# Minibinder mutations against a Crp-like protein from Thiotrichales

The binder covers a mostly helical surface of a Crp-like helix-turn-helix domain-containing protein from Thiotrichales, where hydrophobic side chains lie among lysines and aspartates. It is an 86-residue minibinder with three helices. All structures and changes in binding described here come from computation, not measurement.

Target sequence: MLPALGQGSSTPQEKRLRSLFRELAAQDQASLLKFAEFLASSATVVVQTPETCPEPVLLARPTTESVVKAIKRLKASYPMLSADKLLSPTSDLMAAHLIKGRPANEIIDELEQVFVEHYQQFKASWGQPL

Starting binder: DDEEDEEEIEEEIEEFFEILEDWFEEVKQKFRRKLKKAKSSKERRKIIRKFEKKRRRLKRIAREFAKKGHLKKSKTFKKLMSILKQ

Structure prediction before any mutation:
């Protein structure tokens, strides 16, 4: 059972590659993409089209954690969820904690609900035509 | 131990700024793809308007976090604001 089937998993190497890509000039970005495409086509390419809906990787909630640590944990648990849908509600909950003073445990509970709700929407749309 | 609490808040806000950088870059890429797929000038203007609203809201929130954490001169805040201006 290989997590390298690892759809939606972001390794440290993937994070570093994204960071480096962002800092390259457009010409160099194109060159990196062309090289990556070449490597992928030269290996036996496994097209990762999941036949079943990706499931979250549930991580144990620590007894104490900061809100930002909880966000990182939930991101790791739900790698299939899109940032564009999570950005606003996550930012609002972080502001409720740090600016308006709501307790961390309460905010973390709400964050977990946000991620669960978005996963249910993702799951409901799974396999639907455009 | 007020000094420790302030330092923890600063660290937490800086970590959150890094999350915002990564997520907003993803949002920008999706915005660019939506623009390429737009079929009319009206659709393009709607996509731009929604993106700009999201960007302005994030700039406001980032400034409030930086004020709370005393981070307005930090490299992390300045990097985030630069990303949000583009």
């Amino acid at each position: 059972m290989l997590p390298a089937l690892g759809q939606g998993s972001s390794t440290p190497q993937e994070k570093r590659l994204r960071s480096l890509f962002r800092e390259l000039a457009a010409q160099d970005q194109a060159s990196l993409l062309k090289f990556a495409e070449f490597l992928a086509s030269s290996a036996t390419v496994v097209v990762q089209t999941p036949e079943t809906c990706p499931e979250p990787v549930l991580l144990a909630r620590p007894t104490t954690e900061s809100v930002v640590k909880a966000i990182k944990r939930l991101k790791a648990s739900y790698p299939m969820l899109s940032a564009d849908k999570l950005l606003s509600p996550t930012s609002d909950l972080m502001a409720a904690h740090l600016i308006k003073g709501r307790p961390a445990n309460e905010i973390i509970d709400e964050l977990e609900q946000v991620f669960v709700e978005h996963y249910q929407q993702f799951k409901a749309s799974w396999g639907q035509p455009l | 131990d007020d000094e420790e609490d302030e330092e923890e808040i600063e660290e937490e806000i800086e970590e959150f700024f890094e999350i915002l950088e990564d997520w907003f870059e993803e949002v920008k890429q999706k915005f660019r793809r939506k623009l390429k797929k737009a079929k009319s000038s009206k659709e393009r203007r709607k996509i731009i308007r929604k993106f700009e609203k999201k960007r302005r809201r994030l700039k406001r929130i980032a400034r409030e976090f930086a004020k709370k954490g005393h981070l307005k001169k930090s490299k992390t805040f300045k990097k985030l604001m630069s990303i949000l201006k583009q």

Each mutant is made from the best design so far and compared with it. All mutations are in the binder.

Mutant 1. E12Q with K68F leaves computed binding about level, and neither is kept. On the binder's first helix, Glu12 hydrogen-bonds to the backbone of target Val67 and Val68; Gln12 gives up those bonds while still touching Val68. On the second helix, Phe68 lies against target Leu98 and Ile99, where lysine only grazed Leu98. Loss and gain may cancel.

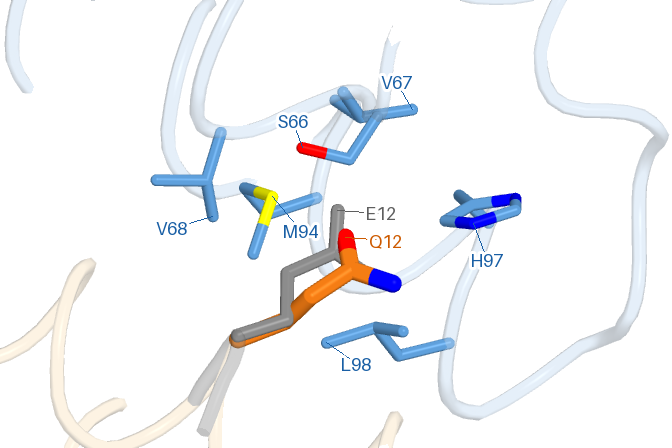
E12Q near target Val67, Val68 and Leu98, with the old side chain gray, the new one orange and target residues blue. In every panel, a dashed line is a polar contact in that particular model; the discussion ignores those that don't recur across predictions.

Mutant 2. I13F with E26D ranks worse. Phe13 meets target Leu98 just as isoleucine did, but the shorter Asp26 no longer rests on target Ala83. Binder Glu15 also loses its salt bridge to target Lys72. These losses may outweigh Glu12's new hydrogen bond to target His97, though neither mutation can be blamed individually.

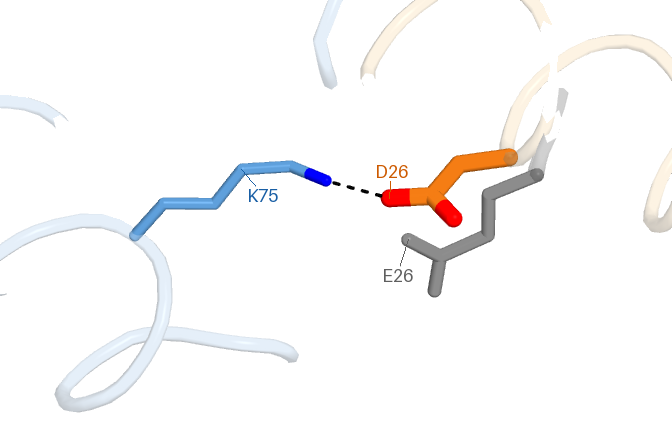
E26D beside target Lys75, with the old binder overlaid on the new pose.

Mutant 3. L20K, F24E, F65E and K79N together are predicted to be severely damaging. No reliable placement of the binder emerges, so the new contacts are unknown. Phe65 had covered target Met94, Ala95, Leu98 and Ile99, a nonpolar patch poorly suited to a carboxylate. Charges replacing Leu20 and Phe24, which only brush the target, could also disturb the binder's fold. Lys79 had no stable target contact.

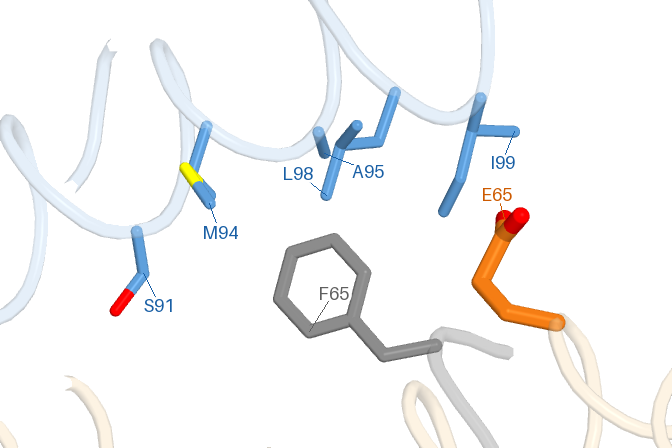
F65E overlaid on the earlier pose, near target Met94, Ala95, Leu98 and Ile99.

Mutant 4. With V27N and R57K, the modelled interaction gets weaker. Val27 sat against target Asp84, which the polar Asn27 hardly reaches. On the second helix, Lys57 preserves arginine's salt bridge to target Asp92 and adds a hydrogen bond to Ser88. Lost packing at position 27 is therefore the likelier cause.

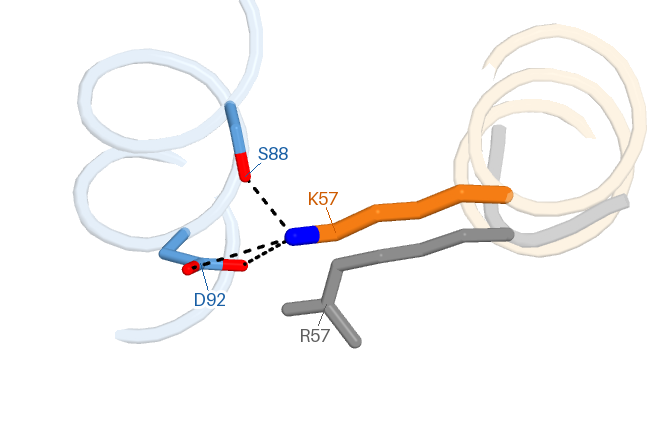
R57K with target Ser88 and Asp92.

Mutant 5. Computed binding goes down with K68M. Methionine reaches target Leu98 and Ile99, while the salt bridge to target Asp84 passes from binder Lys30 to Lys54. The contacts do not clearly explain the decline, but more hydrophobic contact here is evidently no guarantee of a gain.

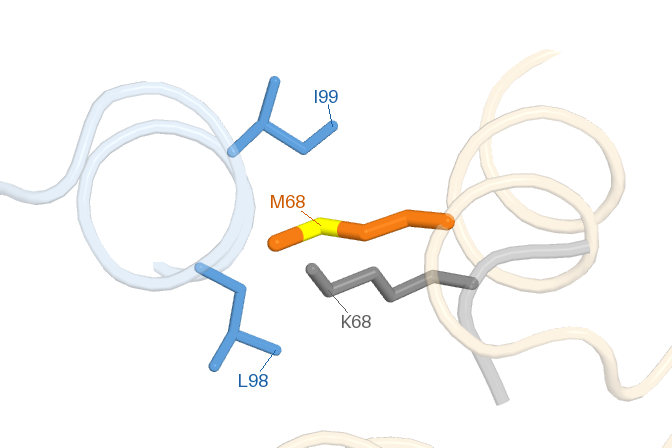
K68M with target Leu98 and Ile99.

Mutant 6. K30L with F31W is predicted to be advantageous and becomes the best design so far. Leu30 still leans on target Asp84 but gives up lysine's salt bridge, which binder Lys54 now supplies. Phe31 had no lasting target contact, whereas Trp31 hydrogen-bonds to Asp84, as its indole NH allows. Surrounding the aspartate with packing, a donor and a charge plausibly helps, although the mutations are not tested separately.

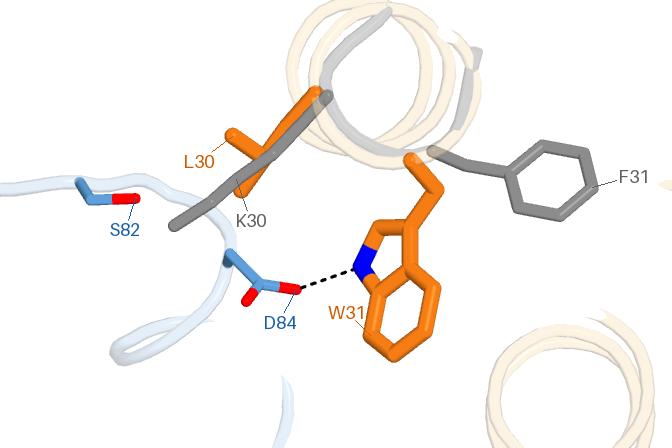
K30L and F31W near target Ser82 and Asp84, with the old binder overlaid on the new pose.

Mutant 7. The modelled interaction weakens with I19E and F24G. Glu19 gains a salt bridge to target Lys75 but loses isoleucine's hydrophobic contact with Ile71. Gly24 gives up a marginal contact with target Leu87, and glycine tends to destabilize helices. Either change could be responsible.

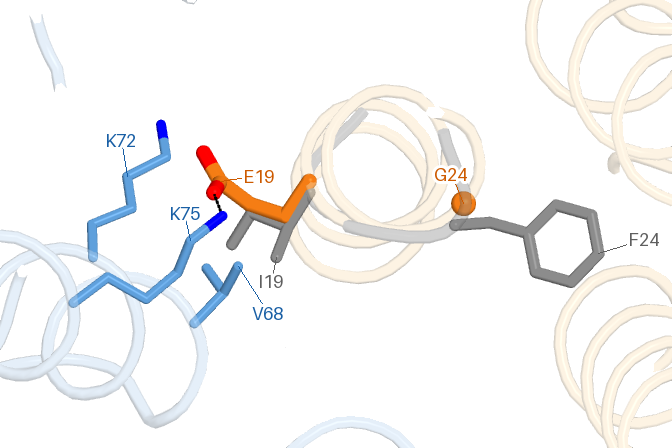
I19E and F24G with target Val68, Lys72 and Lys75, the old binder overlaid on the new pose.

Mutant 8. E15Y with K68V is predicted to be tolerated, without a gain, and is not carried forward. Tyr15 retains the contact with target Val68 but cannot form glutamate's salt bridge to Lys72. Val68 of the binder touches target Ile99, which binder Phe65 no longer does. That salt bridge seems dispensable in this combination.

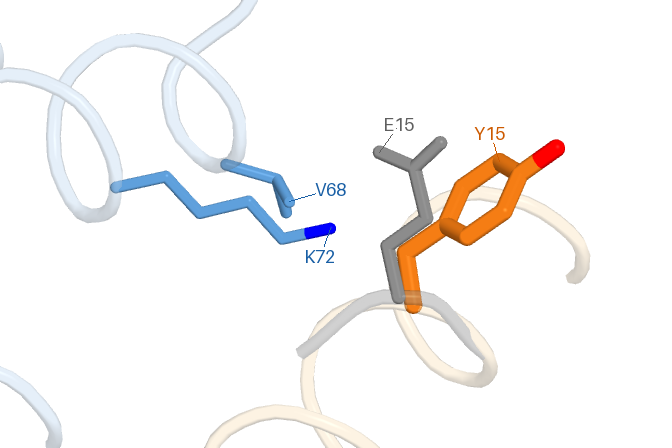
E15Y with target Val68 and Lys72.

Mutant 9. D2P ranks about the same, so the best design so far stands. Neither aspartate nor proline makes steady target contact from the start of the first helix, where proline is usually easy to accommodate.

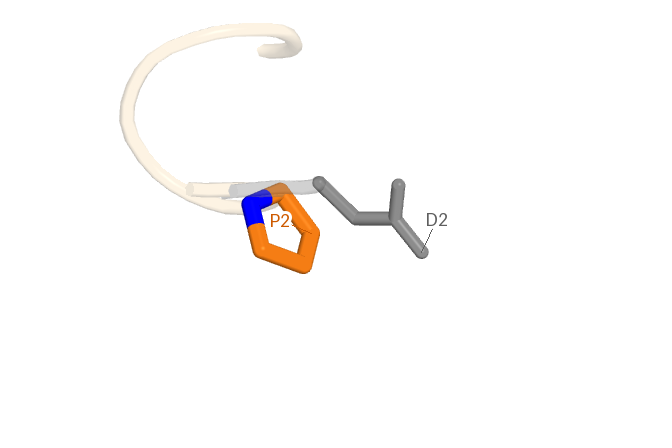
D2P, with no target residue close enough to be drawn.

Mutant 10. Computed binding holds steady with E12F, I19V, Q29A and I83V, and none is retained. Phe12 spreads across target Ser66, Val67, Val68, Met94, His97 and Leu98, but sacrifices glutamate's hydrogen bonds to the backbone. The smaller Val19 keeps target Lys72 and loses Ile71. Binder positions 29 and 83 stay off the interface. The broader aromatic contact may simply offset the losses.

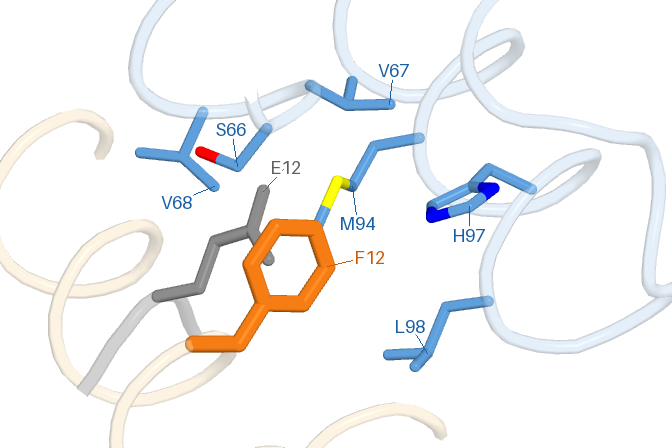
E12F among target Ser66, Val67, Val68, Met94, His97 and Leu98.

Mutant 11. R57K alone leaves the modelled interaction essentially unchanged and is not adopted at this step. Lysine maintains the salt bridge to target Asp92 and hydrogen-bonds to Ser88. Either positive side chain appears to serve, which supports V27N as the cause of the decline in mutant 4.

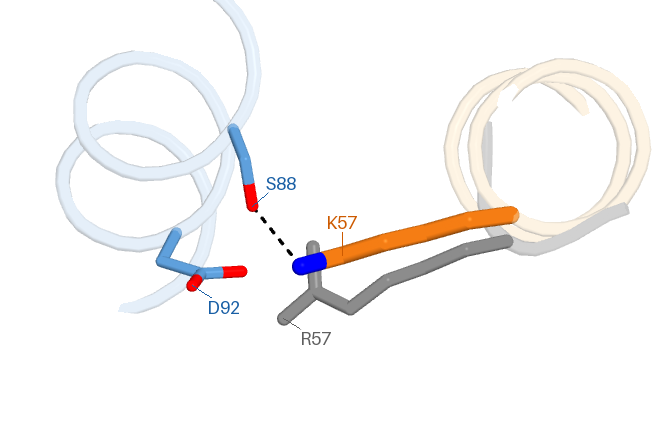
R57K beside target Ser88 and Asp92.

Mutant 12. F16Y is predicted to be neutral, and Phe16 stays. Both rings sit against target Ile71, Ser91 and Met94, and tyrosine also hydrogen-bonds to Ser91. Those bonds may only repay the cost of taking a hydroxyl out of water. Binder Ile9 and Glu12 also lose contact with target Leu98 and Met94, respectively.

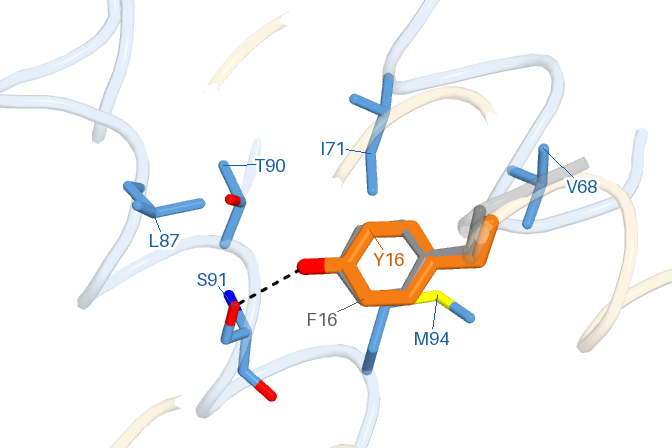
F16Y near target Ile71, Ser91 and Met94.

Mutant 13. L30Y with K68W ranks level with the best design so far and is set aside. Tyr30 rests on target Asp84 as leucine did, and Trp68 covers target Leu98 and Ile99. Like the other hydrophobic replacements for binder Lys68, tryptophan adds contact without a predicted gain for the mutant.

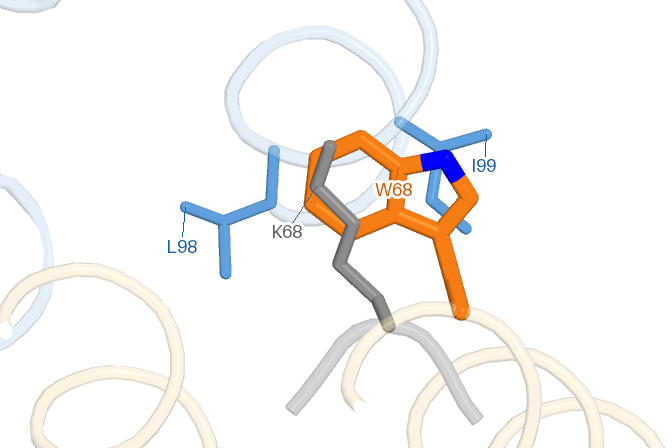
K68W with target Leu98 and Ile99.

Mutant 14. I13M with V27E is predicted to be damaging. Met13 extends from target Leu98 to Ile99, while Glu27 trades valine's packing on target Ala83 and Asp84 for a hydrogen bond to Ser82. The binder shifts, and its Leu30 contact and Trp31 hydrogen bond with Asp84 disappear. Repulsion between Glu27 and Asp84 is a plausible cause, though Met13 may contribute.

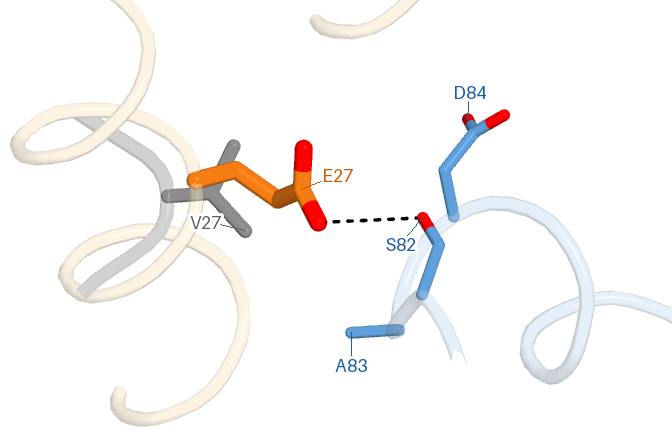
V27E near target Ser82, Ala83 and Asp84, with the old binder overlaid on the new pose.

Mutant 15. Computed binding goes up with V27I, which is carried forward. Isoleucine keeps valine's contacts with target Ala83 and Asp84 and also reaches Leu87. The added carbon probably fills nonpolar space, consistent with the poorer ranking of the mutants carrying asparagine or glutamate here.

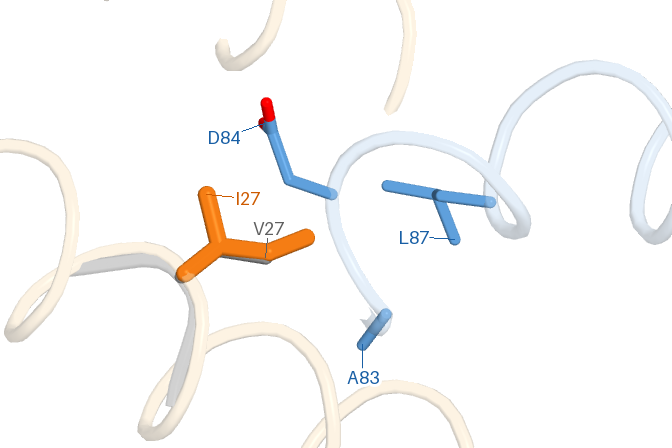
V27I with target Ala83, Asp84 and Leu87, the old binder overlaid on the new pose.

Mutant 16. W23D, R57K, L58F and I61T together make the modelled interaction stronger, and all are kept. Trp23 had spanned target Ile71, Lys75, Ala83, Leu86, Leu87 and Thr90. The much smaller Asp23 still touches Ala83 and Leu87 and forms a salt bridge to Lys75, while binder Glu26 loses its own. Phe58 extends leucine's contact from target Leu87 to Ser88, and binder Leu20 now settles against Leu87. Lys57 preserves the bridge to target Asp92, and Thr61 largely withdraws from target Ser91. Charge pairing and repacking around Leu87 may compensate for the lost tryptophan, but no single mutation can be credited.

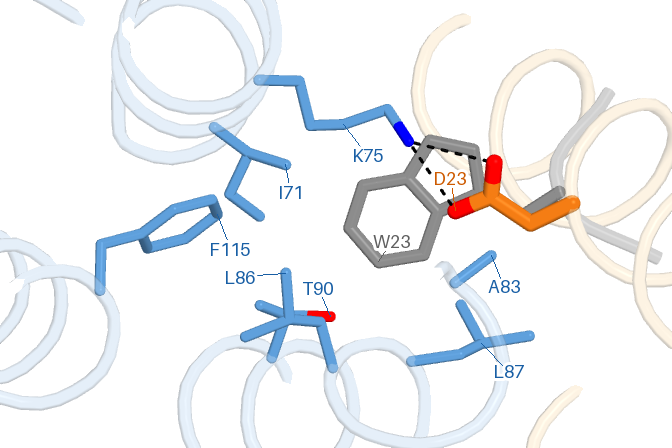
W23D near target Ile71, Lys75, Ala83 and Leu87.

The best design overall is mutant 16, which carries W23D, V27I, K30L, F31W, R57K, L58F and I61T. It ranks far better than the starting binder, and its interface is predicted with confidence.

Final binder: DDEEDEEEIEEEIEEFFEILEDDFEEIKQLWRRKLKKAKSSKERRKIIRKFEKKRRKFKRTAREFAKKGHLKKSKTFKKLMSILKQ

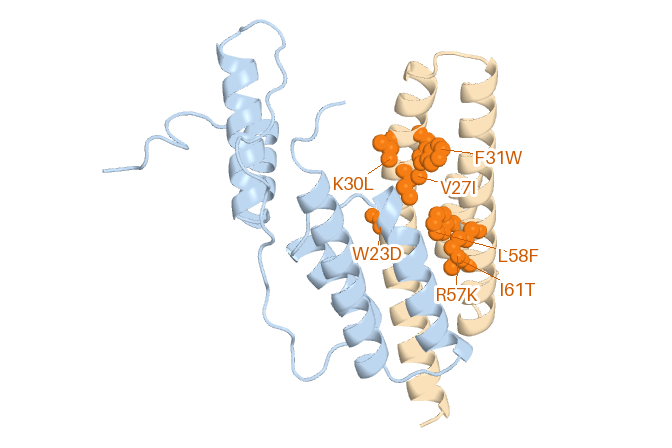
The final complex, with the target pale blue, the binder pale orange and side chains that differ from the start as orange spheres.

## What the predictions favor

The predictions favor hydrophobic coverage along this surface. Binder Phe16 and Ile19 cover target Ile71, Phe65 covers the patch from target Met94 to Ile99, and Leu20, Ile27 and Phe58 gather around target Leu87. The clearest single preference is for isoleucine over valine at binder position 27.

The target's charges are met by complementary groups. Binder Glu15 pairs with target Lys69 and Lys72, Asp23 with target Lys75, and lysine or arginine at 57 with target Asp92. Target Asp84 is packed against binder Leu30, takes a hydrogen bond from Trp31, and pairs with Lys34 and Lys54. Binder Glu12 hydrogen-bonds to exposed target backbone.

The changes to avoid, mostly inferred from combined mutants, are polar or acidic residues at binder position 27, charges at 19, 20, 24 and 65, and glycine at 24. Hydrophobic replacements at 68, an aromatic ring at 12 and a hydroxyl at 16 add contacts but bring no predicted gain in the mutants tried.